# Minibinder variants against an Alicyclobacillus YgiT-type zinc finger protein

The target was a YgiT-type zinc finger domain-containing protein from Alicyclobacillus, possibly a single domain of it.

Target sequence: MRHPNTYDIAFKHRLGKEVWNVLELKARLWTHGNTEELLRRAIASYQEPIELEHSACCSRCGQPATERLDTFETNNGVTIDGVPTLVCKHCGNRSWDLLLVGKLEEMVLERPTGTKTTLDEMLTL

Starting minibinder, 64 residues: SGAELLDQIGNKHNAGALSEAELPFSRRFLIMWIRDPKSDQIRREAEAVLAKVEARMAEVARQN

Folding the sequences together gives this model.
Amino acid sequence: MRHPNTYDIAFKHRLGKEVWNVLELKARLWTHGNTEELLRRAIASYQEPIELEHSACCSRCGQPATERLDTFETNNGVTIDGVPTLVCKHCGNRSWDLLLVGKLEEMVLERPTGTKTTLDEMLTL
Amino acid sequence: SGAELLDQIGNKHNAGALSEAELPFSRRFLIMWIRDPKSDQIRREAEAVLAKVEARMAEVARQN
């Protein structure tokens, strides 16, 4: 029998008792009580259409801008297709969710310059 | 591109729209650009924005 470690206690607290109980129940049903494997399977199977914003404002000129899926190049020269990109029709400026692209940059730090991938591939376990 | 991200970070800062969560990424990005700039003008721009981001991070740290 294992005692809970610091990660388990903190994670259970952040999820709340009701969510944690359902997590454990599902793990007993489908992953032999392994909550980590249940979460891995849940993340691997989670899919929703990417919502694109169509009523944002351009960060350069203030005019209306819309999102589309486009190519993002990281600082180390990795090309990622299919990234939500806010594009201004008036001035052509492109901008991004900085937290999203910051995570993309972090994930590809070890890849060589010239590597090409897609957001869809990066979402796949 | 990196030039587009530099412009975006600066514009968001000037508009007061750069969130606390965005500060660590913005800082890392700006440091990388300063290390290998395409021109002296770009380096100076990145340094100016970096100074503002770091001042903001210091203020957030004092409030926490």
């Amino acid at each position: 029998m294992r005692h809970p470690n610091t990660y388990d206690i903190a994670f259970k607290h952040r999820l709340g008792k009701e969510v944690w109980n359902v997590l454990e129940l599902k793990a007993r049903l489908w992953t032999h009580g392994n909550t980590e494997e249940l979460l891995r399977r849940a993340i691997a199977s989670y899919q929703e259409p990417i919502e694109l914003e169509h009523s944002a404002c351009c960060s350069r000129c203030g005019q209306p801008a819309t999102e589309r899926l486009d190519t993002f190049e990281t600082n180390n020269g990795v090309t990622i297709d299919g990234v939500p990109t806010l594009v201004c029709k008036h001035c052509g400026n492109r901008s991004w969710d900085l937290l999203l692209v910051g995570k993309l940059e972090e994930m590809v730090l070890e890849r060589p310059t010239g590597t090409k991938t897609t957001l869809d591939e990066m979402l796949t376990l | 591109s990196g030039a587009e991200l530099l412009d975006q970070i600066g514009n968001k800062h000037n508009a007061g729209a750069l969130s606390e969560a965005e500060l660590p990424f913005s800082r890392r990005f700006l440091i990388m650009w300063i290390r290998d700039p395409k021109s002296d003008q770009i380096r100076r721009e990145a340094e100016a924005v970096l100074a503002k981001v770091e001042a903001r991070m210091a203020e957030v740290a004092r409030q926490n």

The site on the target combined a hydrophobic patch (Phe72, Trp96, Leu98 and Leu99) with polar Ser59 and Asn75 and positively charged Arg60 and Arg94. The binder met it with its first two helices.

Every structure and outcome here was computed rather than measured. Each trial applied a pair of swaps to the template, meaning the best design up to that point.

## Trial 1: E22R and W33M

Modeling suggested that, upon E22R and W33M, the binder lost much of its affinity. In the template, Glu22 lay against target Leu98 and Leu99, and Trp33 against target Asn75. The variant could not be placed reliably, so it was unclear whether the charge reversal or the missing ring mattered more. Neither swap was kept.

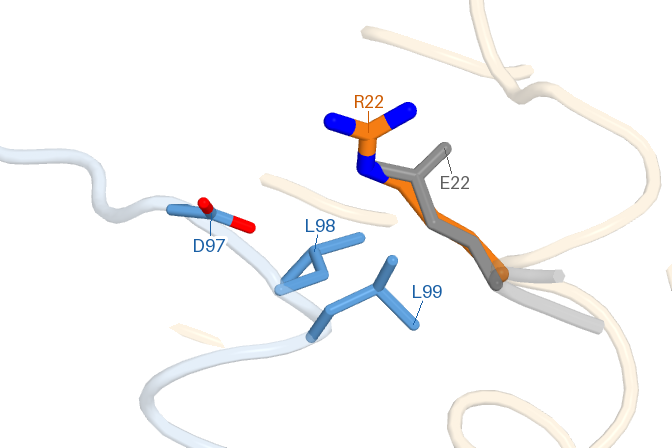
E22R, with the old side chain gray, the new one orange and target Asp97, Leu98 and Leu99 blue. Each close-up shows one of several predicted models, with close polar atoms joined by dashes; the text goes by what most predictions agree on, which may be fewer bonds.

## Trial 2: Q8I and N11W

Q8I and N11W were predicted to leave the binder far less able to bind. Binder Gln8 had hydrogen-bonded to the backbone of target Trp96, while binder Asn11 touched target Ser59. No dependable binding mode emerged, but an isoleucine side chain cannot make that bond, and tryptophan may have been too bulky. The template stood.

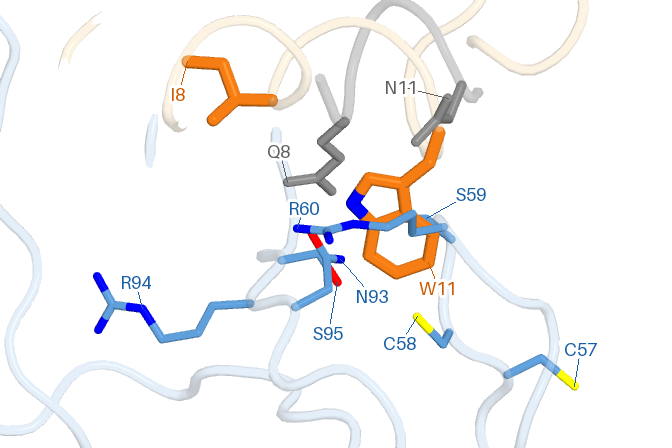
Q8I and N11W overlaid on the template's pose, near target Ser59, Arg60, Arg94 and Ser95.

## Trial 3: Q8F and F25W

If tested, Q8F with F25W was expected to come out far behind the template. Phenylalanine removed the amide that linked binder Gln8 to the target backbone, and tryptophan enlarged binder Phe25, which had only grazed target Leu98. The modeled complex was too uncertain to show new contacts, and both swaps were dropped.

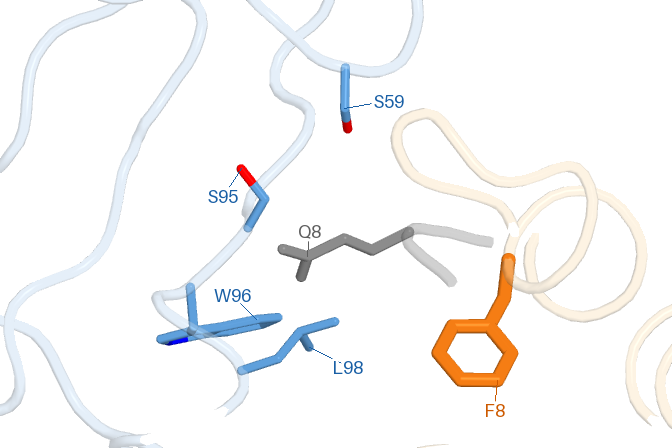
Q8F overlaid on the template's pose, with target Ser59, Ser95, Trp96 and Leu98.

## Trial 4: D7T and Q8F

D7T and Q8F left a weaker predicted binder, and the template was unchanged. Neutral threonine could not replace the salt bridge from binder Asp7 to target Arg60. The variant's placement was unresolved, but a third setback involving binder Gln8 suggested that its hydrogen bond helped to seat the first helix.

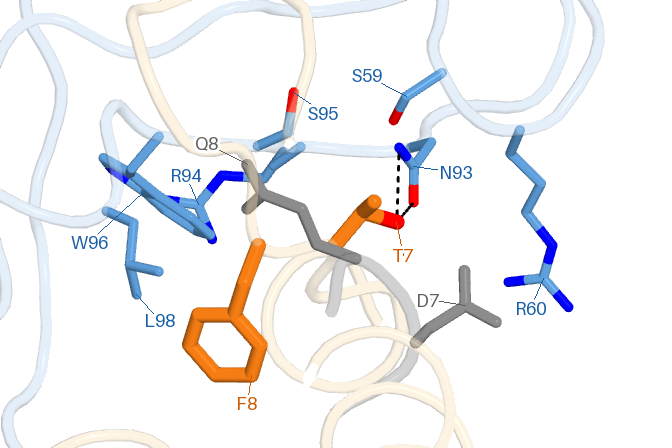
Q8F and D7T with target Arg60, Ser95, Trp96 and Leu98.

## Trial 5: S1K and L5K

The S1K and L5K variant was compared with the template, and its predicted binding was judged far worse. Binder Ser1 had made only glancing contacts, whereas Leu5 nestled against the rings of target Phe72 and Trp96. A charge would probably be costly in that greasy spot, though no trustworthy structure was obtained. Both swaps were discarded.

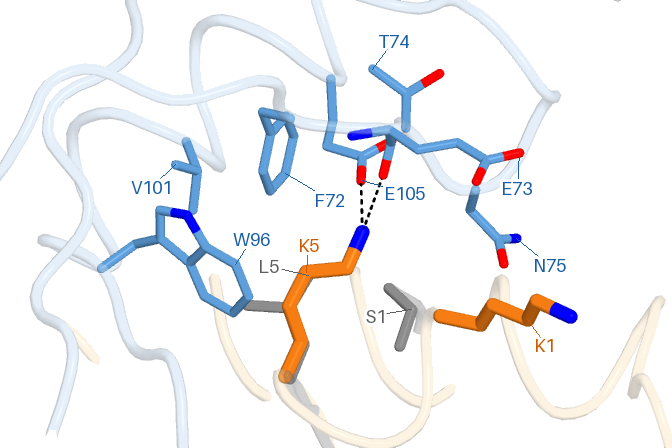
L5K and S1K with target Phe72, Glu73, Trp96 and Val101.

## Trial 6: G2T and D7E

Against the template, the G2T and D7E variant won on predicted affinity. Binder Gly2 had lacked a stable partner, but threonine hydrogen-bonded to target Asn75. The longer glutamate preserved the salt bridge to target Arg60. Elsewhere, binder Arg28 paired with target Glu106, and binder Lys38 reached target Asn75. Adding polar contacts while retaining the charge pair may explain the gain. This variant became the template.

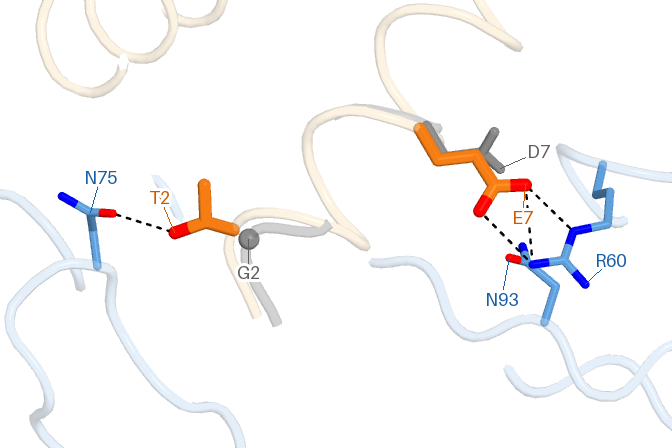
D7E and G2T with target Arg60, Asn75 and Asn93.

## Trial 7: L5I and F29N

Modeling suggested a large loss of affinity upon L5I and F29N, and neither was kept. Binder Leu5 had fitted among target Phe72, Trp96 and Val101, and binder Phe29 had covered target Gly102 and Glu105. The variant found no convincing position. Isoleucine's different branching or asparagine's small polar side chain may have spoiled the packing.

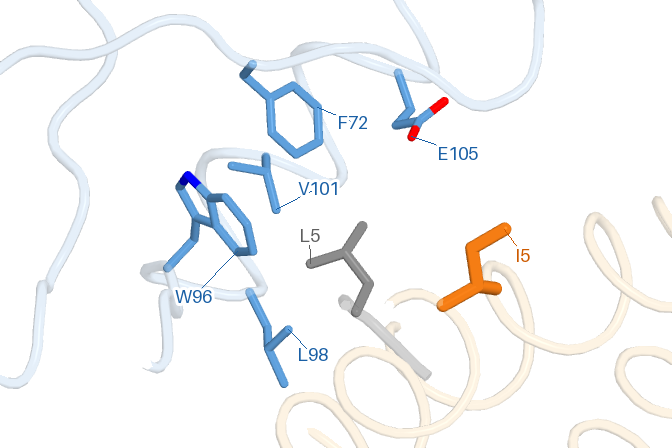
L5I overlaid on the template's pose, with target Phe72, Trp96 and Val101.

## Trial 8: E4V and E7W

E4V and E7W were predicted to leave the binder less able to bind. Valine still touched target Arg94 and Trp96, and tryptophan lay against target Arg60, but the salt bridges to both arginines were gone. Binder Asn11 also left target Ser59. Packing apparently did not make up for these losses, and the template stood.

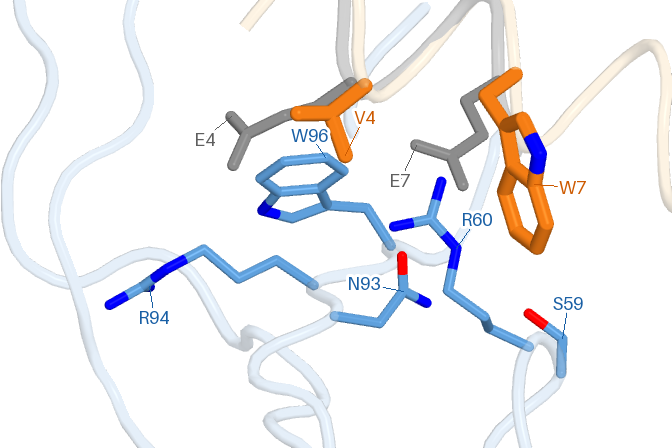
E4V and E7W with target Ser59, Arg60, Arg94 and Trp96.

## Trial 9: L18V and M32Y

In a test, L18V with M32Y would be expected to fall far behind the template. Valine lost binder Leu18's faint contact with target Leu98, while tyrosine settled on target Asn75 and Leu109, which methionine had only brushed. The cost may have arisen elsewhere, as binder Glu22 left target Leu98 and Leu99, and binder Asn11 left target Ser59. The pair was dropped.

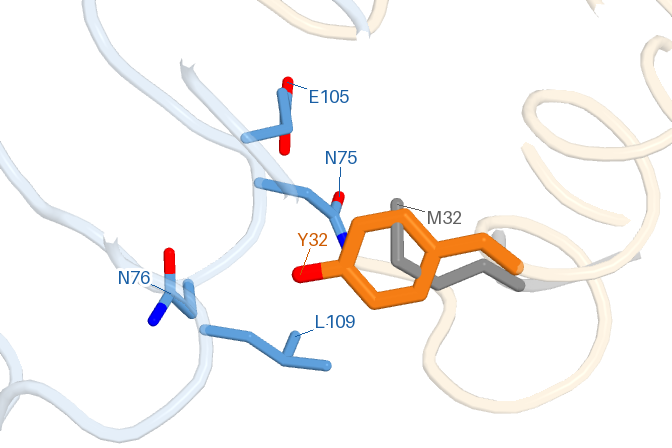
M32Y with target Asn75, Asn76, Glu105 and Leu109.

## Trial 10: L5V and L18V

L5V and L18V left a much weaker predicted binder and were not retained. Binder Val5 reached target Phe72 and Trp96 but, unlike leucine, missed Val101. Binder Val18 again had no lasting contact, and Glu22 slipped off target Leu98. Shortening either leucine could have been responsible, particularly as L18V also featured in the preceding loss.

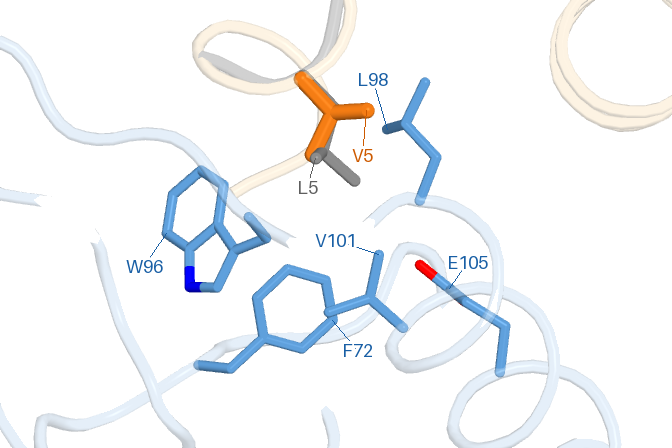
L5V with target Phe72, Trp96, Leu98 and Val101.

## Trial 11: S1A and E22F

The S1A and E22F variant was judged far worse than the template in computed binding. Binder Ser1 had only skimmed the target, while Glu22 rested on target Leu98 and Leu99. Phenylalanine might seem suited to those leucines, but the variant had no reliable pose to explain the result. The template stayed.

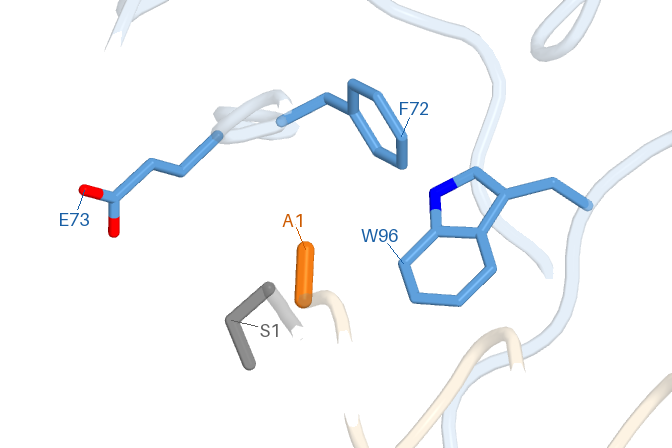
S1A with target Phe72, Glu73 and Trp96.

## Trial 12: S1F and I9V

Against the template, the S1F and I9V variant lost on predicted affinity. The new ring found no consistent partner, and valine touched target Leu98 as isoleucine had. Binder Leu5 lost target Val101 and binder Lys38 lost target Asn75, suggesting a less favorable seating. Neither swap was carried forward.

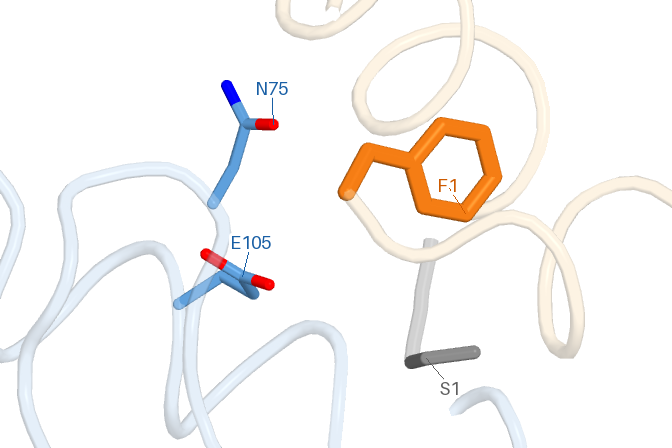
S1F with target Asn75 and Glu105, the old binder overlaid on the new pose.

## Trial 13: K12M and F29L

Modeling suggested that, upon K12M and F29L, the binder gained affinity. Binder Lys12 had scarcely reached target Leu98, whereas methionine packed against it, plausibly a better match for a nonpolar surface. Leucine kept phenylalanine's contacts with target Gly102 and Glu105. Binder Met32 also settled onto target Glu105 and Leu109, and binder Asp36 gained a backbone hydrogen bond to target Asn75, although binder Glu22 left target Leu98. Both swaps entered the template.

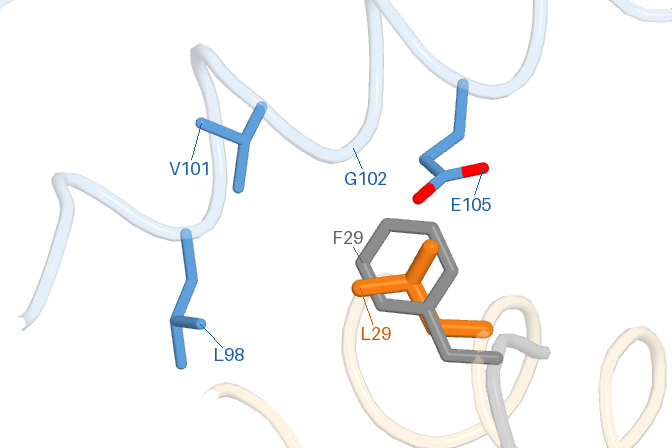
F29L with target Leu98, Val101, Gly102 and Glu105.

## Trial 14: R28K and W33L

R28K and W33L were predicted to leave the binder much less able to bind, and were discarded. Lysine retained the salt bridge to target Glu106, and leucine still lay against target Asn75. Binder Leu5 lost target Val101, but the contacts did not readily explain so large a drop.

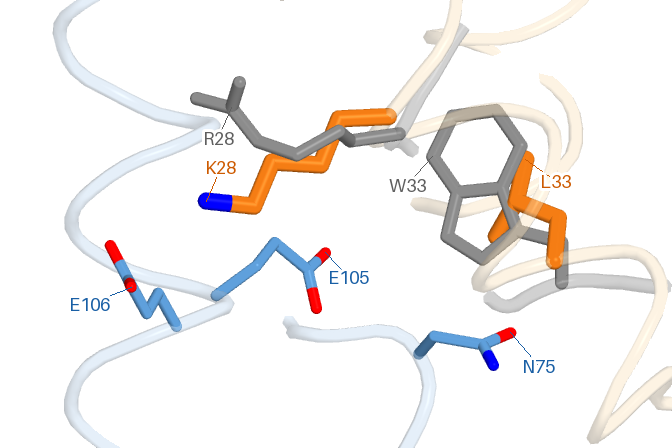
W33L and R28K with target Asn75, Glu105 and Glu106.

## Trial 15: E7Q and N11H

If tested, E7Q with N11H was expected to trail the template by a wide margin. Glutamine lost the salt bridge to target Arg60, and histidine traded asparagine's contact with target Ser59 for a marginal one with that arginine. Since glutamine resembles glutamate in shape, the missing charge was a plausible contributor. The template stood.

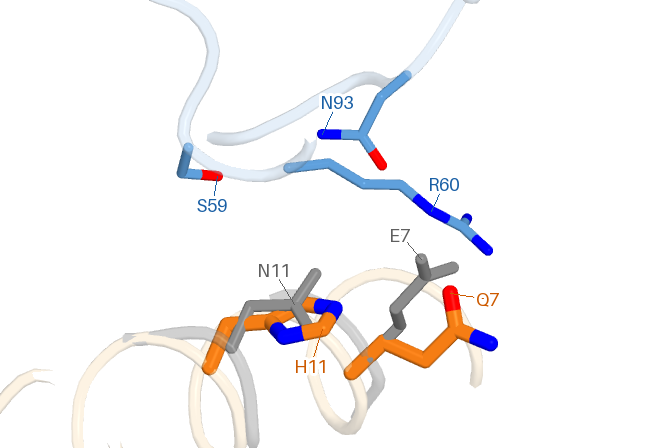
N11H and E7Q with target Ser59, Arg60 and Asn93.

## Trial 16: E4I and W33N

E4I and W33N left a predicted binder about as good as the template, which was retained. Isoleucine stayed on target Trp96 but gave up the salt bridge to target Arg94. Asparagine replaced tryptophan's packing on target Asn75 with a hydrogen bond. New contacts from binder Ser1 to target Phe72, Glu73 and Trp96 may have offset losses that included binder Arg28's bridge to target Glu106.

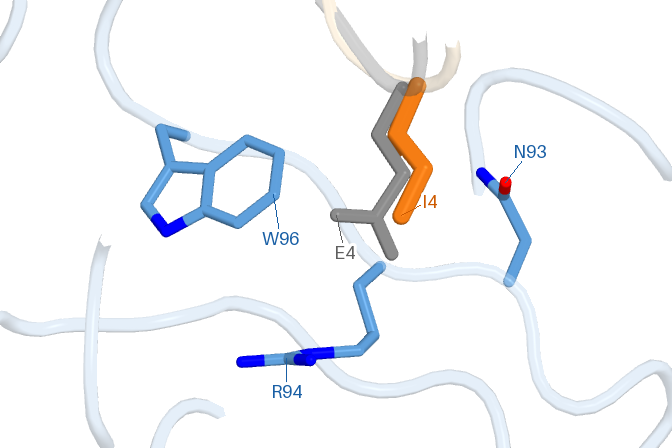
E4I with target Asn93, Arg94 and Trp96.

## Trial 17: E4Q and W33M

The E4Q and W33M variant was judged roughly equivalent in computed binding, so the template stayed. Glutamine kept target Trp96 but lost target Arg94, again suggesting that this salt bridge was dispensable. Methionine only brushed target Asn75, where binder Met32 and Lys38 added contacts. Tolerance of W33M here pointed toward E22R as the problem in trial 1, although the templates differed.

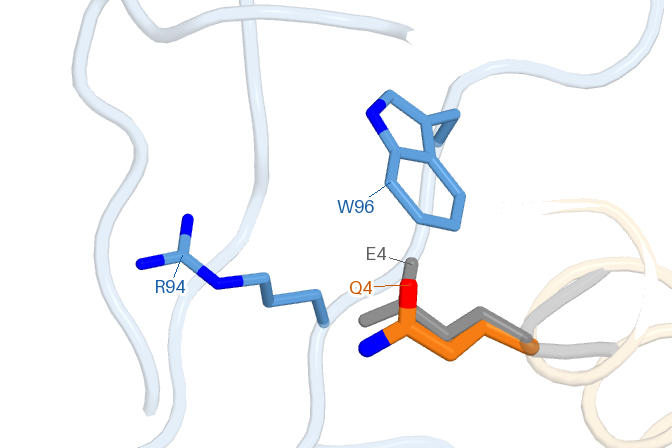
E4Q with target Arg94 and Trp96.

## Trial 18: A21M and F25T

Against the template, the A21M and F25T variant won on predicted affinity. Binder Ala21 had hardly reached target Leu99, but the longer methionine packed against it, while threonine maintained phenylalanine's contact with the same leucine. A better fit there may have outweighed the loss of contacts from binder Arg28 to target Glu106 and binder Met32 to target Leu109. Both swaps were kept.

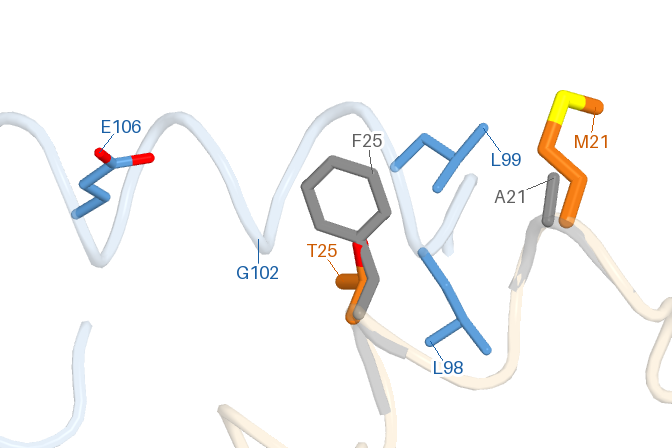
F25T and A21M with target Leu98, Leu99, Gly102 and Glu106.

## G2T, D7E, K12M, A21M, F25T and L29's origin in F29L

The trial 18 variant was the best design overall, with predicted binding far better than that of the start.

Final sequence: STAELLEQIGNMHNAGALSEMELPTSRRLLIMWIRDPKSDQIRREAEAVLAKVEARMAEVARQN

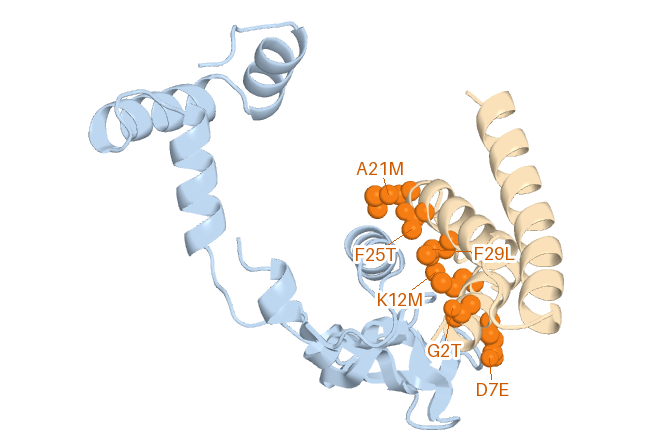
The final complex, with the target pale blue, the binder pale orange and side chains that differ from the start as orange spheres.

## What this target wants from a binder

The predictions favored close coverage of the target's hydrophobic patch. On the first helix, binder Leu5 fitted against target Phe72, Trp96 and Val101, and binder Ile9 and Met12 covered target Leu98. On the second, binder Met21, Glu22 and Thr25 gathered around target Leu99, while binder Leu29 and Met32 lay against target Glu105.

Around that core, the favored designs had Gln8 bonded to the backbone of target Trp96, an acid at position 7 facing target Arg60, and compact Asn11 beside target Ser59. Binder Thr2, Trp33, Asp36 and Lys38 all met target Asn75. Binder position 4 tolerated isoleucine or glutamine when position 33 was asparagine or methionine, respectively.

The predictions disfavored variants that replaced binder Leu5, Gln8, Asn11, Leu18 or Glu22, removed the charge at position 7, or combined R28K with W33L. Because swaps came in pairs, each preference at a single position remained an inference.